# A minibinder against a Gossypium RNase H type-1 domain

The binder covered a surface of an RNase H type-1 domain-containing protein from Gossypium (cotton) where two helices lay beside a strand. The helices displayed a mixture of hydrophobic and polar side chains, and the strand offered exposed backbone.

Target sequence: MVKELWRPPNYGIIKLNFDASFIQEKKLATTAVLARDYKREIVGVETYLFKDVVDAFVAEARACERALIFASMMCFRRLVVEGDSLSVIKNIKKKEEDKSILRPITHHIHQLDMFFDEVTYKFVPRAVNDATHVLALEGRRRRVCGDWVNGVPDSVRIVVMKDRLAWNQRV

Starting binder, a 77-residue minibinder: SAREELKRQFRTAFNLAVAYARGVKSSEEAKQAAKRKLKEFWDQGPAPEAKDVLLPTLASDLHNYPKEYKEVVAYLQ

Computed backbone of the complex, before any changes:
């Protein structure tokens, strides 16, 4: 069985992985964005808490929106944007107007395209997105909204290291 | 060029929205200063695309601050 692995972007491209954790009974979503470059170095990390979120579907779309807002603030120009919800990725990639509950979010995501020279959206399995999922859980636990000034938690660094090792051993 | 001016206005609109949201989370003085700059930009008659990015950016950054979102939207109109 061939295992999917996190693949570094080409030179000049920033890869953004996004994910959200969602607590249904609290309607609390925590979004996570992990930006890495061609050297597999972490070049940006954001988490954000959203109250009164209706479901996990909306939470995941908010995470992608935060990824593009973060990329715009960091002045990144060429992006590969990865998430582990096929439904959300499909809705973002639609060329026609989104008719779903996601429409305000997907509309904003498409507006933000003005900042970038290139944006590619990809679905990845959850195992490929594990570093970002752990980041979302850490952001929720620590209640961090915004850029992680004091550095990335060890739990996230461990998964980022696993991604590096998987890439190194991909033969 | 017209395309480069649109990109500049779009960047300005985005930055002003982010600044208002930061001001809301910081102090009343910072909020009011950012709100005035937003109104100045709005009243200059920028391109529709630049105006249109303001509202969703504010809505996202102020998701947890609906009163302050409604306040600034009313103020711009």
């Amino acid at each position: 069985m061939v295992k999917e692995l996190w693949r570094p972007p080409n030179y000049g491209i920033i890869k953004l992985n996004f994910d959200a954790s969602f607590i249904q009974e609290k309607k609390l979503a925590t979004t996570a964005v992990l930006a890495r470059d061609y050297k597999r170095e972490i070049v940006g990390v954001e988490t954000y808490l959203f109250k009164d979120v209706v479901d996990a579907f909306v939470a995941e779309a908010r995470a992608c929106e935060r990824a593009l807002i973060f990329a715009s603030m960091m002045c990144f120009r060429r992006l590969v944007v990865e998430g582990d919800s096929l439904s959300v990725i499909k809705n973002i990639k639609k060329k026609e107007e989104d008719k779903s509950i996601l429409r305000p979010i997907t509309h904003h995501i498409h507006q933000l395209d003005m900042f970038f020279d290139e944006v590619t959206y990809k679905f990845v399995p959850r195992a490929v997105n594990d570093a970002t999922h752990v980041l979302a859980l850490e952001g929720r636990r620590r209640r961090v909204c915004g850029d992680w000034v004091n550095g990335v938690p060890d739990s996230v660094r461990i998964v980022v290291m696993k991604d590096r090792l998987a890439w190194n051993q991909r033969v | 060029s017209a395309r480069e001016e649109l990109k500049r206005q779009f960047r300005t609109a985005f930055n002003l929205a982010v600044a208002y949201a930061r001001g809301v989370k910081s102090s009343e003085e910072a909020k009011q200063a950012a709100k005035r700059k937003l109104k100045e930009f709005w009243d200059q008659g920028p391109a529709p695309e630049a105006k249109d990015v303001l509202l969703p950016t504010l809505a996202s950054d102020l998701h947890n601050y609906p009163k302050e979102y409604k306040e600034v939207v009313a103020y711009l109109q």

All structures and binding effects described here were computed, and none was measured. Each candidate carried a single substitution in the best design so far and was compared with that design.

## 1. Asn64Asp

The complex formed with the binder bearing Asn64Asp was predicted to be far looser than the starting complex. Asn64, in a binder loop, had hydrogen-bonded to the backbone of target Leu49 and Lys51 and rested against Lys51. With aspartate, no reliable binding arrangement emerged. Asparagine can donate hydrogen bonds to backbone carbonyls and charged aspartate cannot, which may explain the loss. Asn64 stayed.

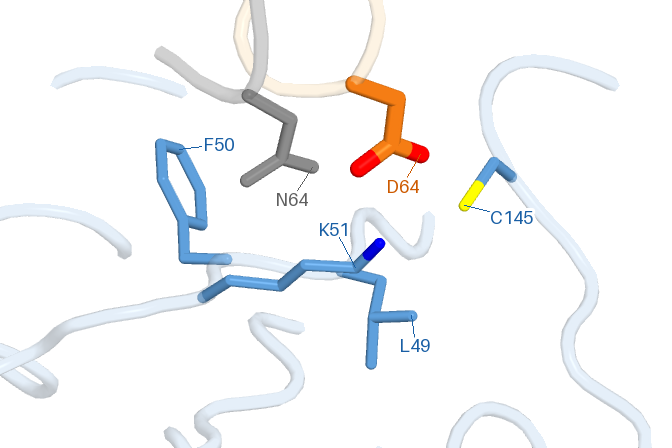
Asn64Asp beside target Leu49, Phe50, Lys51 and Cys145, with the old side chain gray, the new one orange and target residues blue. These views use one predicted model apiece and draw its polar contacts as dashes; the discussion ignores those that don't recur across predictions.

## 2. Phe10Ile

After Phe10Ile, the predicted affinity was much lower. Phe10, in the binder's first helix, had lain against target Gln111, Met114 and Phe115, whereas isoleucine reached only Met114. Binder Phe14 also lost target Leu112, and binder Lys25 lost its hydrogen bond to target Tyr48. The β-branched side chain may have fitted poorly and shifted the helix. The substitution was dropped.

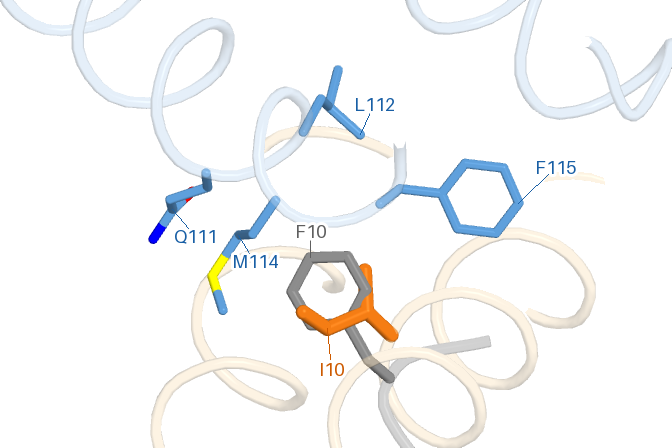
Phe10Ile with target Gln111, Leu112, Met114 and Phe115.

## 3. Asp52Lys

Introducing Asp52Lys into the binder's third helix lowered its predicted affinity. The backbone hydrogen bond from this position to target Gln111 disappeared, and lysine only grazed that residue. Binder Phe10 and Val53 also lost Gln111, with Val53 meeting target Phe115 instead. A long, positive side chain seemed to unsettle this region, and the starting design remained the best so far.

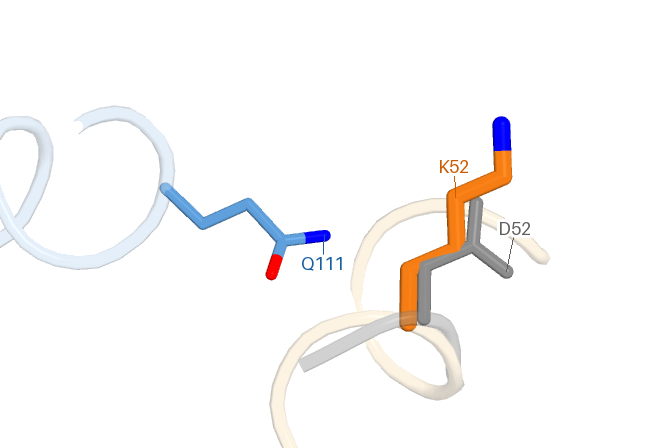
Asp52Lys with target Gln111.

## 4. Phe10Ala

The Phe10Ala variant was predicted to bind better than the starting design. Alanine gave up the contact with target Gln111 but retained Met114 and Phe115, while binder Val53 moved from Gln111 onto that same hydrophobic pair. Alanine suits helices and may have allowed a closer approach. Its contrast with isoleucine suggested that shape mattered more here than hydrophobic bulk. This candidate became the best design so far.

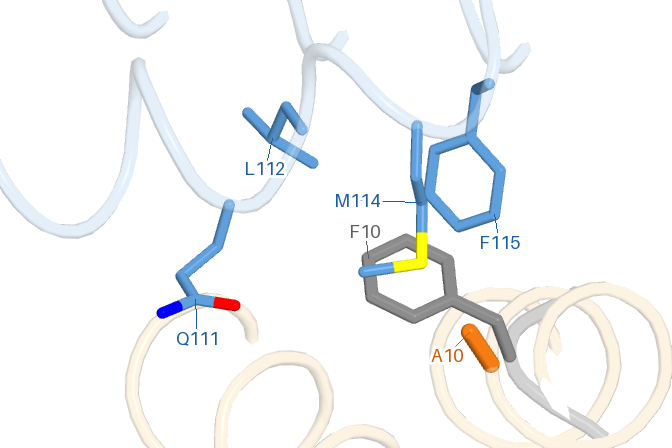
Phe10Ala with target Gln111, Leu112, Met114 and Phe115.

## 5. Pro56Asn

The binder bearing Pro56Asn was expected to hold the target more tightly than the best design so far. Asparagine, in the third helix, kept proline's packing against target His108 and added a hydrogen bond to Gln111. Binder Asp52 gained hydrogen bonds to target His107 and Gln111, and Val53 returned from Met114 and Phe115 to Gln111. An amide plausibly suited this polar patch, and removing proline may also have relaxed the helix. The substitution was carried forward.

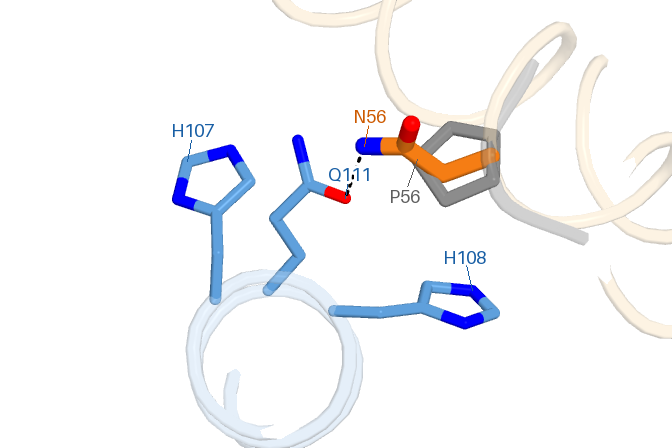
Pro56Asn with target His107, His108 and Gln111.

## 6. Asn64Ile

With Asn64Ile, the modelled complex was looser. Isoleucine touched target Leu49 and Cys145, but the loop residue's hydrogen bonds to the strand were gone. Binder Lys25 lost target Tyr48, and binder Ser60 switched from target Glu65 to Arg66. Together with the aspartate result, this suggested that the strand needed a hydrogen-bond donor at this position. Asparagine was retained.

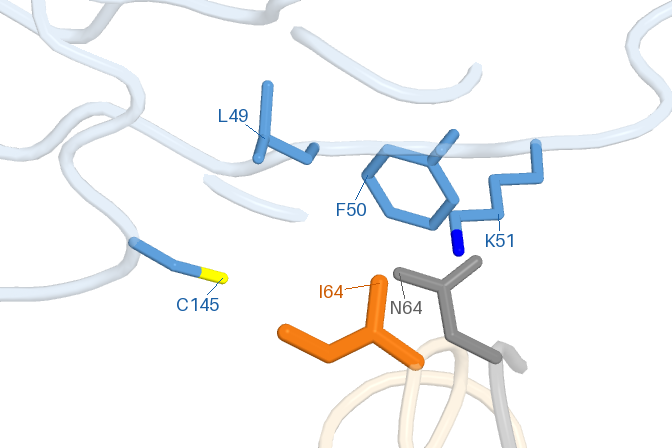
Asn64Ile with target Leu49, Phe50, Lys51 and Cys145.

## 7. Arg11Leu

After Arg11Leu, the computed affinity was about the same. Arg11, in the first helix, had hydrogen-bonded to the backbone and side chain of target Ser72 and leaned on Phe115, but it also lay near the positively charged target Arg77. Leucine kept only the Phe115 contact. Relief of repulsion may have offset the lost hydrogen bonds. The substitution was not adopted.

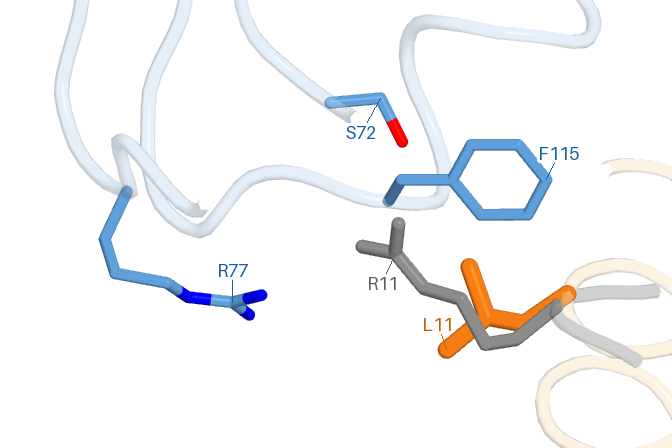
Arg11Leu with target Ser72, Arg77 and Phe115.

## 8. Thr57Arg

Introducing Thr57Arg sharply lowered the predicted affinity. Thr57, in the third helix, had hydrogen-bonded to target His108, while arginine lay against Ile69 instead. Binder Ser60 gained a hydrogen bond to target Arg66, but in the first helix Arg11 lost target Ser72 and Phe14 lost target Met73. The long, charged side chain probably crowded the interface and displaced that helix. Thr57 stayed.

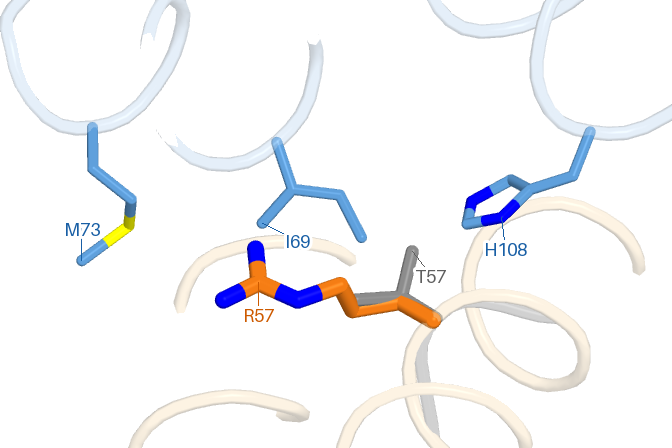
Thr57Arg with target Ile69, Met73 and His108.

## 9. Asp61Leu

The Asp61Leu variant was judged the stronger predicted binder. Asp61, in the third helix, had formed a salt bridge with target Arg66. Leucine exchanged this for packing against Ile69 and preserved the backbone hydrogen bond to Tyr48. Binder Thr57 also settled against target His108, and binder His63 gained a hydrogen bond to target Arg62. Covering a hydrophobic side chain was apparently worth more than the ion pair, which must compete with water. This became the best design so far.

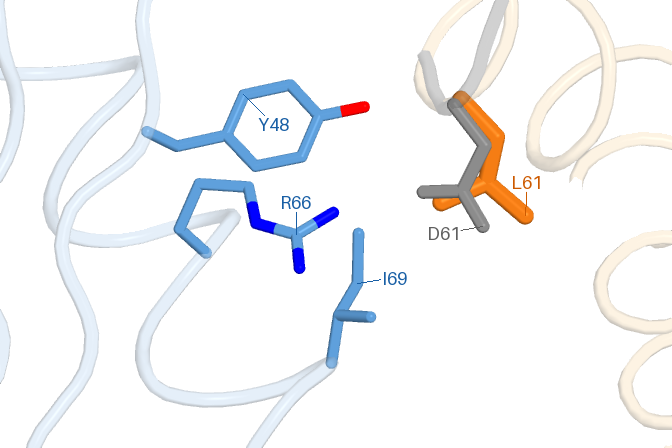
Asp61Leu with target Tyr48, Arg66 and Ile69.

## 10. Leu61Gln

The binder bearing Leu61Gln was expected to hold the target far less well. Glutamine hydrogen-bonded to target Arg66 but lost both Ile69 and Tyr48. Binder Asp52 also lost its hydrogen bonds, and Thr57 no longer packed against target His108. Both polar residues tried here engaged Arg66 and fared worse than leucine, supporting a preference for hydrophobic packing. Leu61 was kept.

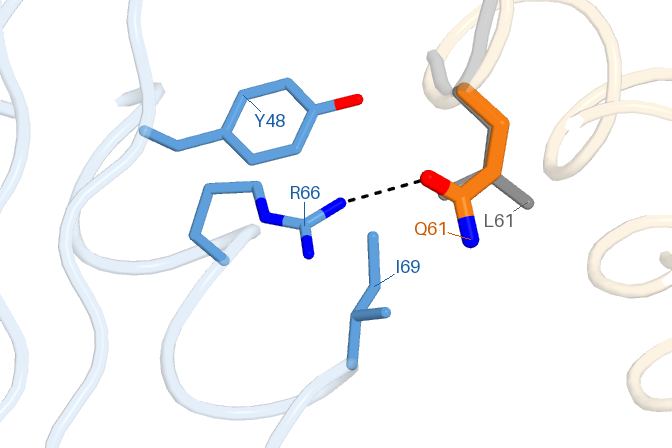
Leu61Gln with target Tyr48, Arg66 and Ile69.

## 11. Val53Ala

The complex formed with Val53Ala was predicted to be about as tight as that of the best design so far. Valine, in the third helix, had rested on target Gln111, which alanine scarcely reached. The backbone hydrogen bond from binder Leu61 to target Tyr48 also disappeared. Neither contact appeared essential, but with nothing gained, Val53 stayed.

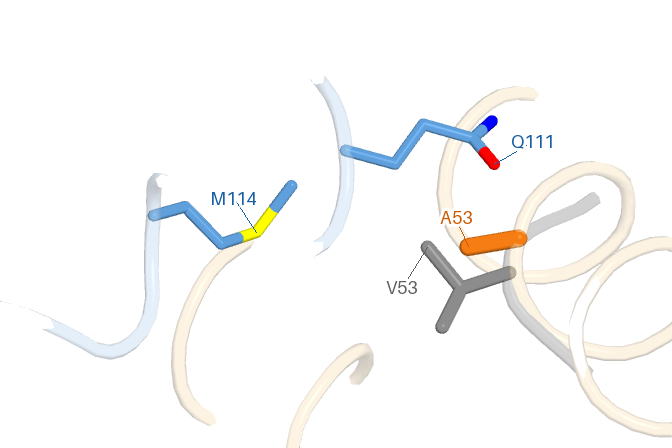
Val53Ala with target Gln111 and Met114.

## 12. Phe14Glu

After Phe14Glu, the predicted affinity was far lower. From the first helix, Phe14 had nestled among target Ile69, Ser72, Met73, Leu112 and Phe115, bridging the target's helices. Glutamate hydrogen-bonded to Ser72 and otherwise kept only Phe115. The Thr57 packing and His63 hydrogen bond gained with Leu61 also vanished. Replacing an aromatic ring with a charge in this largely hydrophobic site was probably costly, and Phe14 was retained.

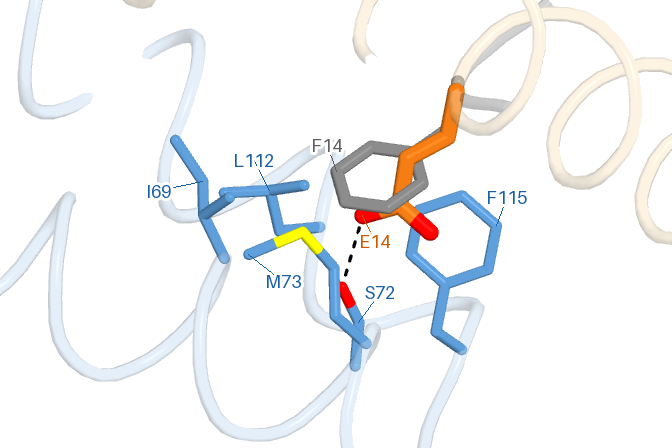
Phe14Glu with target Ile69, Ser72, Met73, Leu112 and Phe115.

## 13. Arg11Leu with Leu61 present

Introducing Arg11Leu into the design that now carried Leu61 left the predicted affinity about the same. Leucine again kept target Phe115 while losing both the Ser72 hydrogen bonds and the like-charge approach to Arg77. The repeat suggested that this position tolerated either chemistry. Arg11 stayed.

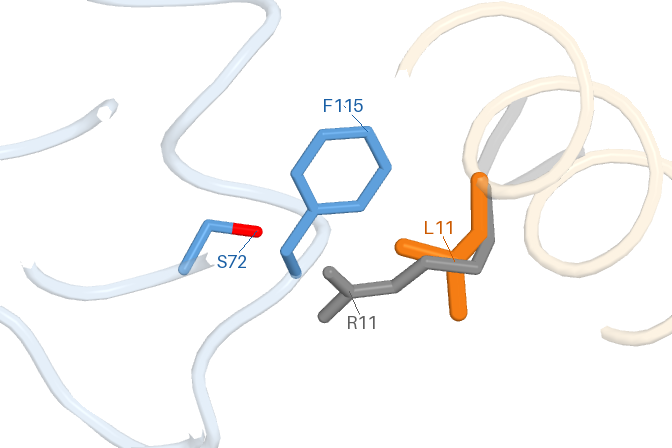
Arg11Leu with target Ser72 and Phe115.

## 14. Arg22Met

The Arg22Met variant was predicted to bind far worse. Arg22, in the first helix, had only brushed target Met73, yet with methionine no dependable complex could be modelled. So slight a contact did not explain so large a change. Arginine was kept.

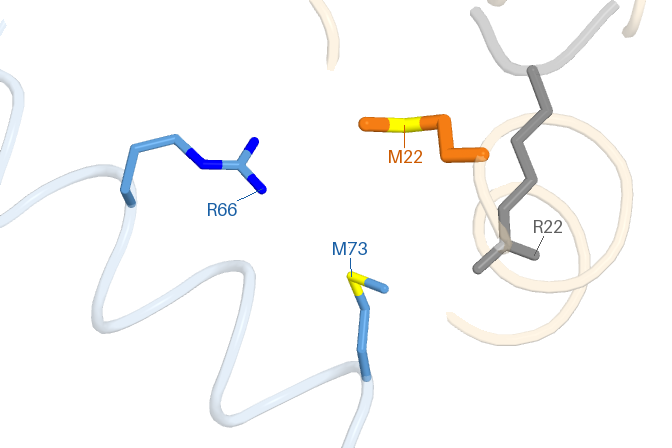
Arg22Met with target Arg66 and Met73.

## 15. Asp52Leu

The binder bearing Asp52Leu was expected to hold the target about as well as the best design so far. Leucine gave up the hydrogen bonds to target His107 and Gln111 and made only glancing contact with Gln111. Those bonds evidently added little. The earlier penalty with lysine may therefore have reflected its charge or length, although it arose in a different background. Asp52 stayed.

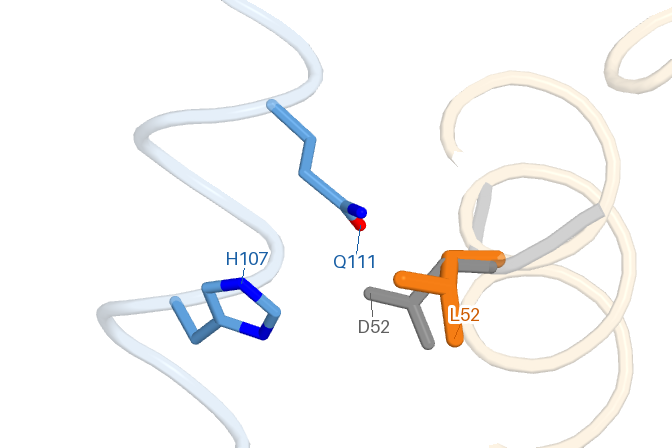
Asp52Leu with target His107 and Gln111.

## The final design

The best design overall was the ninth candidate, combining Phe10Ala, Pro56Asn and Asp61Leu. It was predicted to bind far better than the starting design, and its interface was modelled with confidence.

Final sequence: SAREELKRQARTAFNLAVAYARGVKSSEEAKQAAKRKLKEFWDQGPAPEAKDVLLNTLASLLHNYPKEYKEVVAYLQ

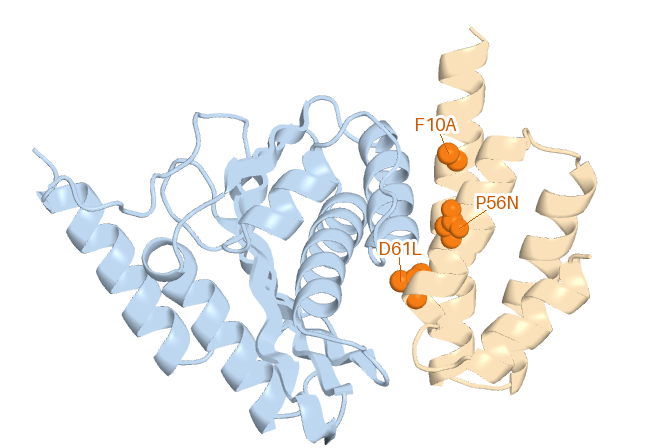
The final complex, with the target pale blue, the binder pale orange and side chains that differ from the start as orange spheres.

## What this target wants from a binder

The predictions favored hydrophobic cover for the target's nonpolar patch: a large ring at binder position 14 between the helices, leucine at 61 against target Ile69, and a small alanine at 10 against target Met114 and Phe115. Around this core they favored compact, neutral polar side chains: binder Asn56 at target His108 and Gln111, Thr57 at His108, and Asn64 along the backbone of Leu49 and Lys51.

Binder positions 11, 52 and 53 tolerated leucine, leucine and alanine, respectively. The predictions disfavored isoleucine at 10, glutamate at 14, lysine at 52, arginine at 57, polar residues at 61, and aspartate or isoleucine at 64. They also favored keeping arginine over methionine at 22, for reasons the contacts did not reveal.